Side-chain choices in a minibinder for RNA polymerase subunit omega

The omega subunit of DNA-directed RNA polymerase from Idiomarina loihiensis presents a largely helical surface where hydrophobic and charged side chains lie close together. A binder has to cover the first kind without cutting the second off from water or a polar partner. Here the binder is a helical protein of 93 residues. All structures and binding effects come from a computer model, and none is measured.

The target sequence: MARVTVEDAVDRVGNRFDLILLASRRARQLANGKEPLVETKNEKPTVIALREIEQGLIDNERLDIEDQAAQKQQDAEELRAVDALRGIE

The starting binder: PSAATLSARADVLLAEVAAIVKKQKELVKLIKKSGGAEGAALKKEGLKYWDKLGDRLEKVNKIRKKIPLSERQESIFEPGMEMLAYLMNFYFN

This is the structural model for those sequences.
Amino acid sequence: MARVTVEDAVDRVGNRFDLILLASRRARQLANGKEPLVETKNEKPTVIALREIEQGLIDNERLDIEDQAAQKQQDAEELRAVDALRGIE
Amino acid sequence: PSAATLSARADVLLAEVAAIVKKQKELVKLIKKSGGAEGAALKKEGLKYWDKLGDRLEKVNKIRKKIPLSERQESIFEPGMEMLAYLMNFYFN
Repeated sequence: MARVTVEDAVDRVGNRFDLILLASRRARQLANGKEPLVETKNEKPTVIALREIEQGLIDNERLDIEDQAAQKQQDAEELRAVDALRGIE
Repeated sequence: PSAATLSARADVLLAEVAAIVKKQKELVKLIKKSGGAEGAALKKEGLKYWDKLGDRLEKVNKIRKKIPLSERQESIFEPGMEMLAYLMNFYFN
């Protein structure tokens, strides 16, 4: 098949589960309006997600890093906003 | 958190997983019998439950990486993951 199956990755130890969750995370992101990393016209979010994973554009490590960085940046901005409200003296 | 606390959290999440899997099986049967606008409406409902299923399984998987799940917990988690994968193909292919 041209499409990556959820069983395409090696798995007996849980990596298959990580792949399934990665595809689901990304498909939900795409369904919520995130921009695809591959050219697409009217493809479904899950198809886009699997193509991104197949092409190596999205993996579990990348999304974890992006989520953690976005969370850390948001946390830092909230702390700076609180400090700014107290004034710089 | 303690292993006991994490295992208790997994139990709550897995109870939700089991309920969602049951609902999804019902929706899949209805969608296969339906077409047109009725099928599309059922798919929209099914996608809501699929999103919830993925959320709960993701949380259990994070716990599963920290502590071993019991045989009973795995008996819910594994079929839940298989259902998530099946539904991904069912709803989008």

Each candidate changes the binder and is compared with the reference, the best design so far.

The predicted effect of R64→N with A85→E is neutral. On helix 2, position 64 stops touching target F17. On helix 3, the glutamate keeps alanine's contact with target I20 and forms a salt bridge to target R16, while binder E58 settles against target L21. Gains and losses may cancel, and neither change is kept.

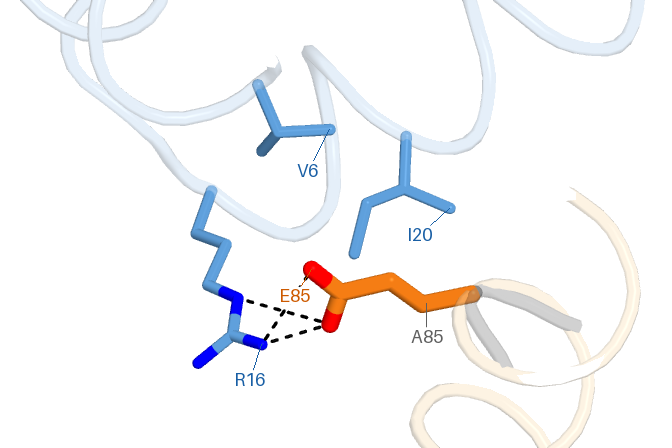
A85→E near target V6, R16 and I20, with the old side chain gray, the new one orange and target residues blue. Dashes in these pictures mark polar contacts in a single prediction; the discussion ignores those that don't recur across predictions.

In this binder, N93→D has no appreciable effect on modelled binding. The terminal asparagine only grazes target V47, whereas aspartate pairs with target K44. A salt bridge at a chain end may be too mobile to add much, and the reference stands.

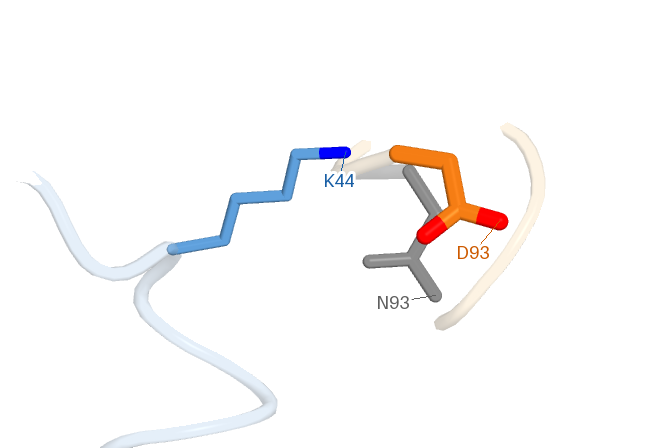
N93→D beside target K44.

When evaluated, E78→T neither helps nor hurts predicted binding. The helix 3 glutamate lies against target F17, which the shorter threonine hardly reaches. That contact appears dispensable, though E78 stays.

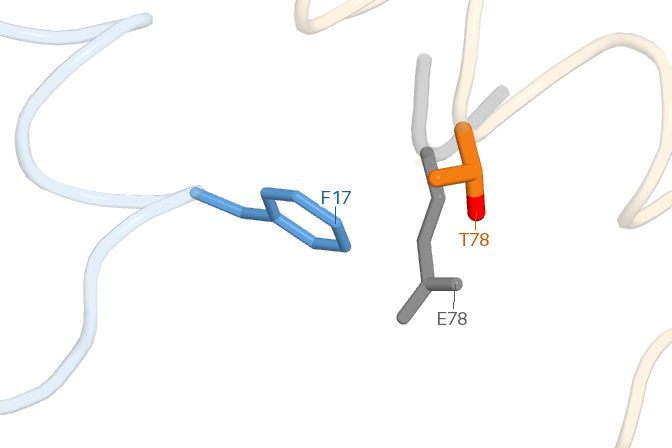
E78→T beside target F17.

N89→F is likely an improvement in computed binding. Asparagine at this helix 3 position has no steady partner, while phenylalanine rests against target T46. Covering the threonine's methyl group plausibly outweighs the contact lost between binder M81 and target I20. This candidate becomes the reference.

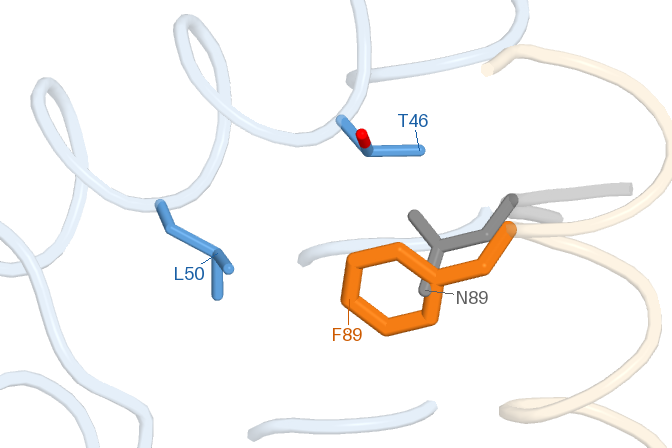
N89→F with target T46 and L50.

Against that reference, M88→H is predicted to fall far short. The methionine reaches from helix 3 in among target A23, S24, A27 and T46, and with histidine the binder cannot be placed reliably. A rigid, polar ring probably suits this niche less well than a flexible, nonpolar chain, so M88 stays.

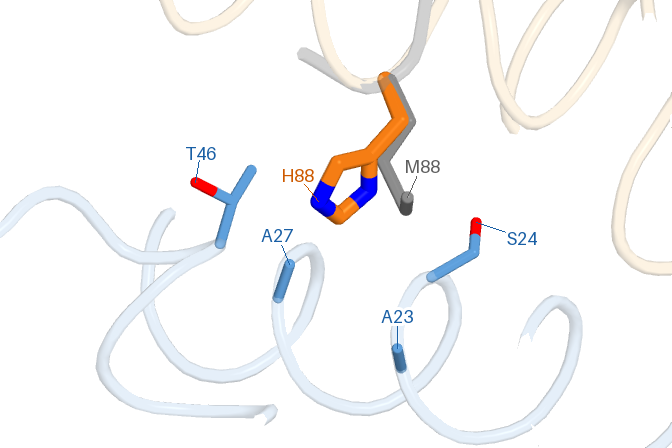
M88→H with target A23, S24, A27 and T46.

The computed effect of F92→Q with N93→W is strongly negative. In the reference, F92 on helix 3 covers target A27, R28 and A31, and N93 hydrogen-bonds to target T46. The candidate has no dependable bound structure and is dropped. Lost packing, a lost hydrogen bond or tryptophan's bulk could each be responsible.

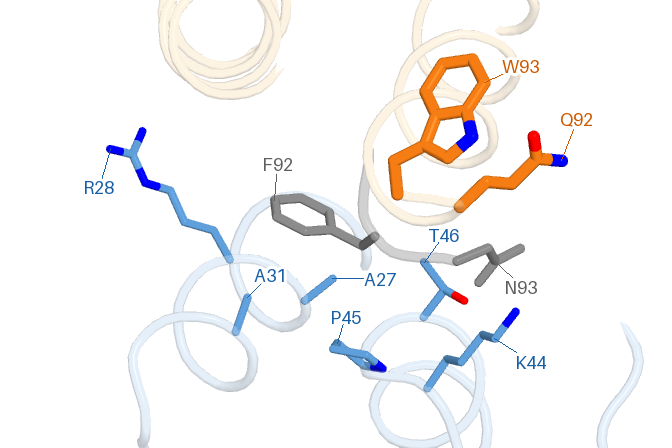
F92→Q and N93→W with target A27, R28, A31, K44, P45 and T46.

Once introduced, N61→Y leaves predicted binding about the same. Tyrosine on helix 2 preserves the hydrogen bond to target D18 and the contact with target L21, and adds packing against target F17 and D18. Binder M81 regains target I20, but binder K65 loses its salt bridge to target D18. The trade seems even and is not adopted.

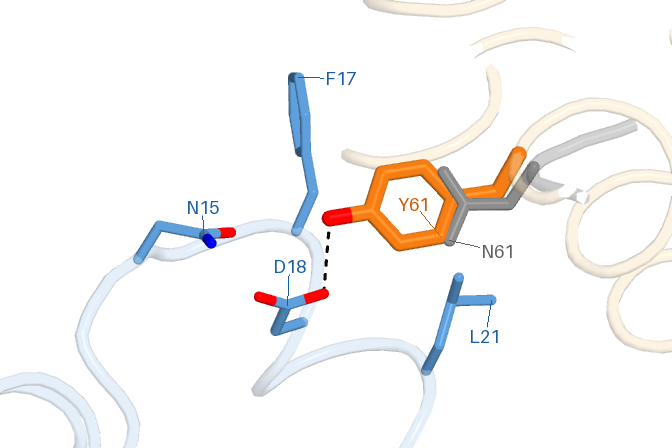
N61→Y with target N15, F17, D18 and L21.

On evaluation, L57→G badly hurts modelled binding. This helix 2 leucine only brushes target L21, yet with glycine no convincing complex emerges. Direct contacts do not explain so large a loss. Glycine may loosen the helix or remove support from neighboring side chains, and leucine is retained.

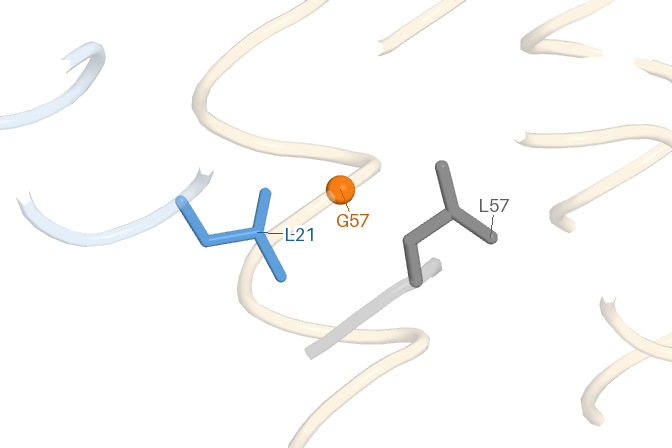
L57→G beside target L21.

F92→R is expected to be a setback. Arginine gives up the ring's packing against target A27, R28 and A31 and merely skims target A31, K44, P45 and T46. Binder L84 gains target L21, but binder W50, E82 and M88 lose target S24, R16 and A27, respectively. A positive charge is probably unwelcome near target R28 and K44, and the change is discarded.

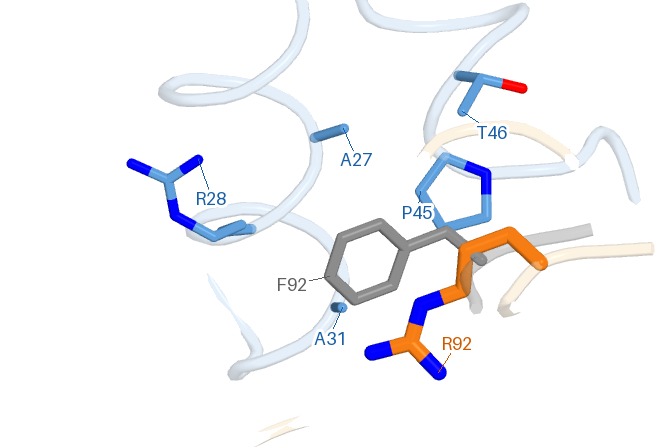
F92→R with target A27, R28, A31, P45 and T46.

F92→W roughly matches the reference in predicted binding. Tryptophan lies against target A31 and P45, while binder M88 loses target A27 and binder N93 loses its hydrogen bond to target T46. Farther away, binder R64 and R72 form salt bridges with target D11, which also comes near the like charge of binder E74. Position 92 seems to accept another aromatic ring, but phenylalanine remains.

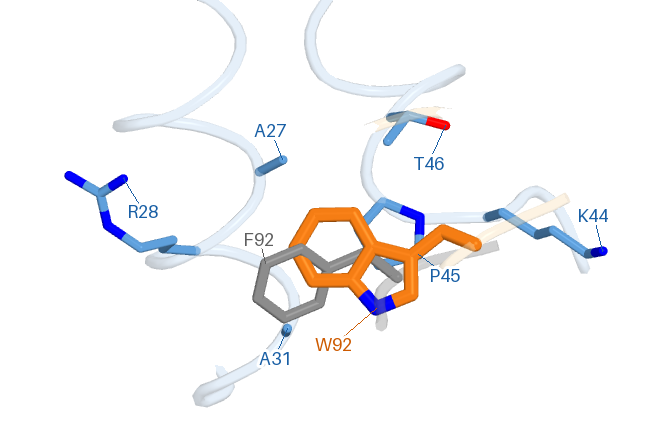
F92→W with target A27, R28, A31, K44, P45 and T46.

The predicted effect of E58→M with E74→F is positive. On helix 2, glutamate 58 lightly touches target L21 and R25, and methionine just brushes that leucine. On helix 3, phenylalanine 74 turns a glancing contact with target F17 into close packing, as binder R64 leaves that ring and binder M81 regains target I20. Aromatic packing is a plausible cause, though neither change is tested alone. Both enter the reference.

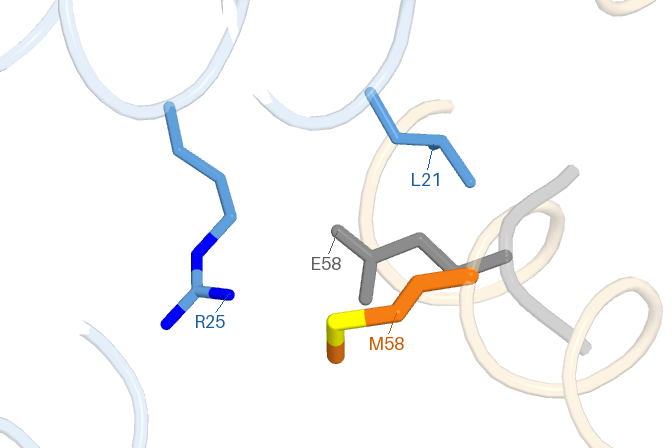
E58→M with target L21 and R25.

Introduced together, D51→G and L57→Y severely impair computed binding. In the reference, D51 on helix 2 forms a salt bridge with target R28, and L57 sits at the edge of target L21. The candidate cannot be positioned with confidence and is set aside. The missing charge, a more flexible helix or crowding by tyrosine might each contribute.

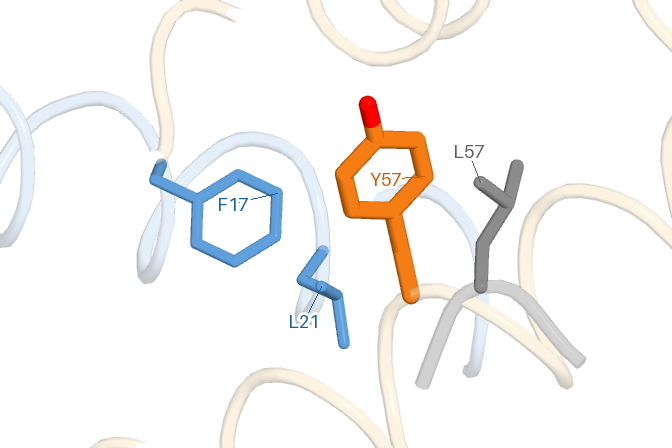
L57→Y with target F17 and L21.

When evaluated, L84→K greatly hurts predicted binding. The helix 3 leucine fits against target I20 and S24, and lysine leaves the binder's placement uncertain. Burying a charge beside an isoleucine is probably costly, so L84 stays.

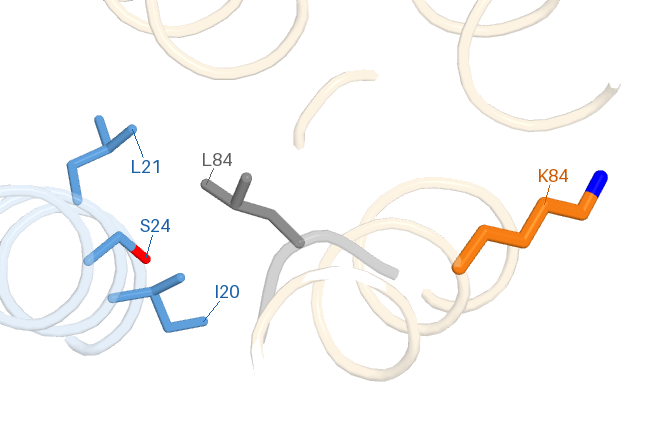
L84→K with target I20, L21 and S24.

W50→F is likely a gain in modelled binding. The smaller ring on helix 2 keeps tryptophan's contacts with target S24 and R28, and binder L47 now also meets that arginine. Phenylalanine may allow a closer fit around it. The change is carried into the reference.

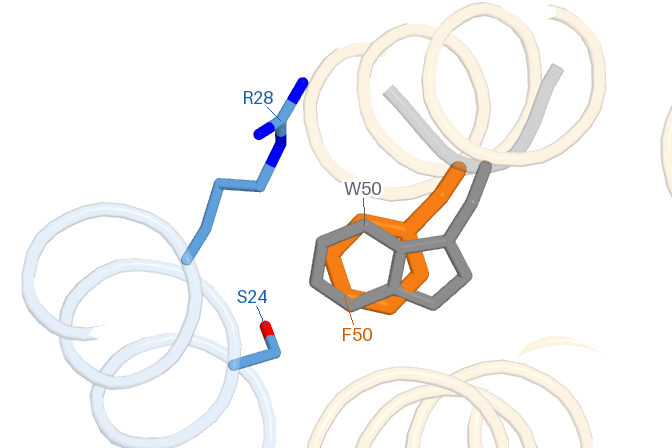
W50→F with target S24 and R28.

G54→L with F89→Y is computed to stand about level with the reference. Glycine on helix 2 scarcely touches target L21, whereas leucine lies against target S24 and R25. Tyrosine 89 maintains the ring contact with target T46. The added packing brings no evident net benefit, and neither change is kept.

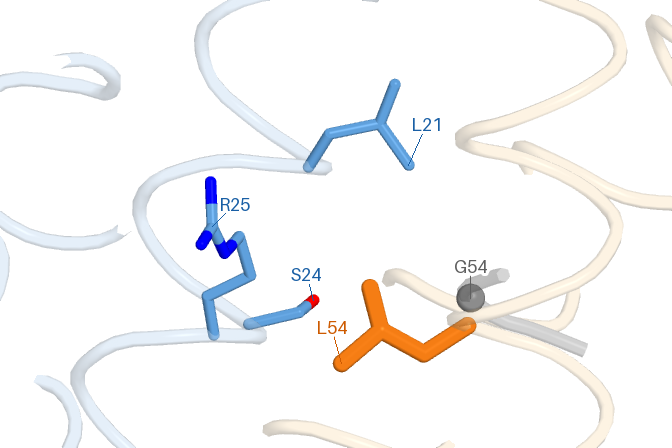
G54→L with target L21, S24 and R25.

F50→N with F89→T is predicted to be a setback. Asparagine 50 only grazes target S24, both it and binder L47 lose target R28, and threonine 89 has no lasting contact with target T46. The small polar side chains seem unable to cover what the rings cover, although their separate costs are unknown. Both phenylalanines stay.

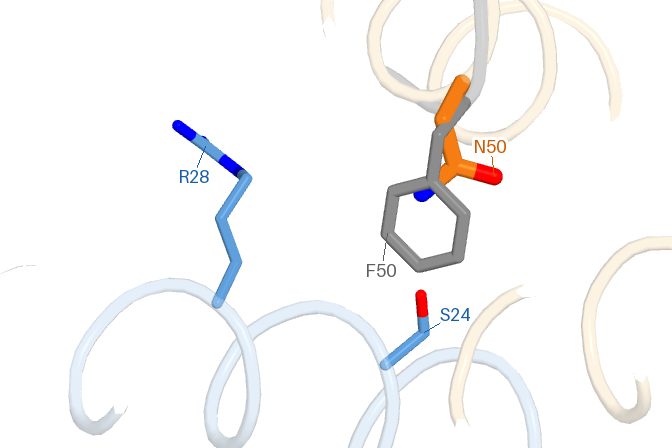
F50→N with target S24 and R28.

The best design overall carries W50→F, E58→M, E74→F and N89→F. Its predicted binding ranks far above that of the start, and its interface is modelled with confidence.

Its sequence: PSAATLSARADVLLAEVAAIVKKQKELVKLIKKSGGAEGAALKKEGLKYFDKLGDRLMKVNKIRKKIPLSERQFSIFEPGMEMLAYLMFFYFN

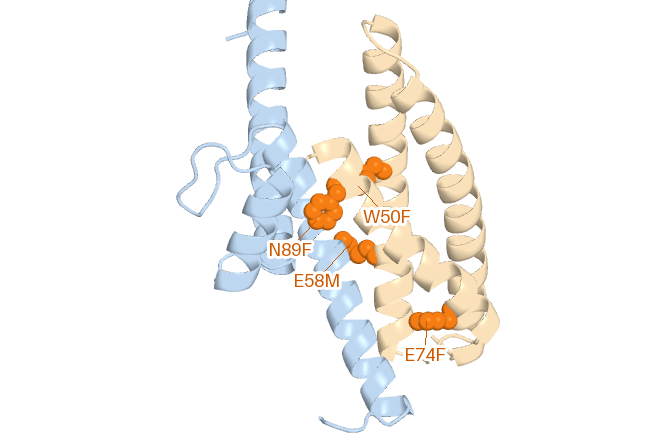
The whole final complex, with the target pale blue, the binder pale orange and side chains that differ from the start as orange spheres.

The predictions favor a broad nonpolar face on binder helix 3. F74 and F77 meet target F17, while M81, L84 and A85 cover target I20. Flexible M88 fits among target A23, S24, A27 and T46, an aromatic ring at 89 covers target T46, and another at 92 reaches target A31 and P45. On helix 2, they favor phenylalanine over tryptophan at 50, against target S24 and R28, and keeping leucine at 57 despite its slight contact. Polar partners accompany this packing, with binder D51 meeting target R28, and binder N61 and K65 meeting target D18.

The predictions argue against positive charge at binder positions 84 and 92, histidine at 88, glycine at 57, and replacing the rings at both 50 and 89 with small polar groups. Candidates that add salt bridges at the rim show no net predicted gain, so the models point mainly toward well-fitted hydrophobic side chains for this target.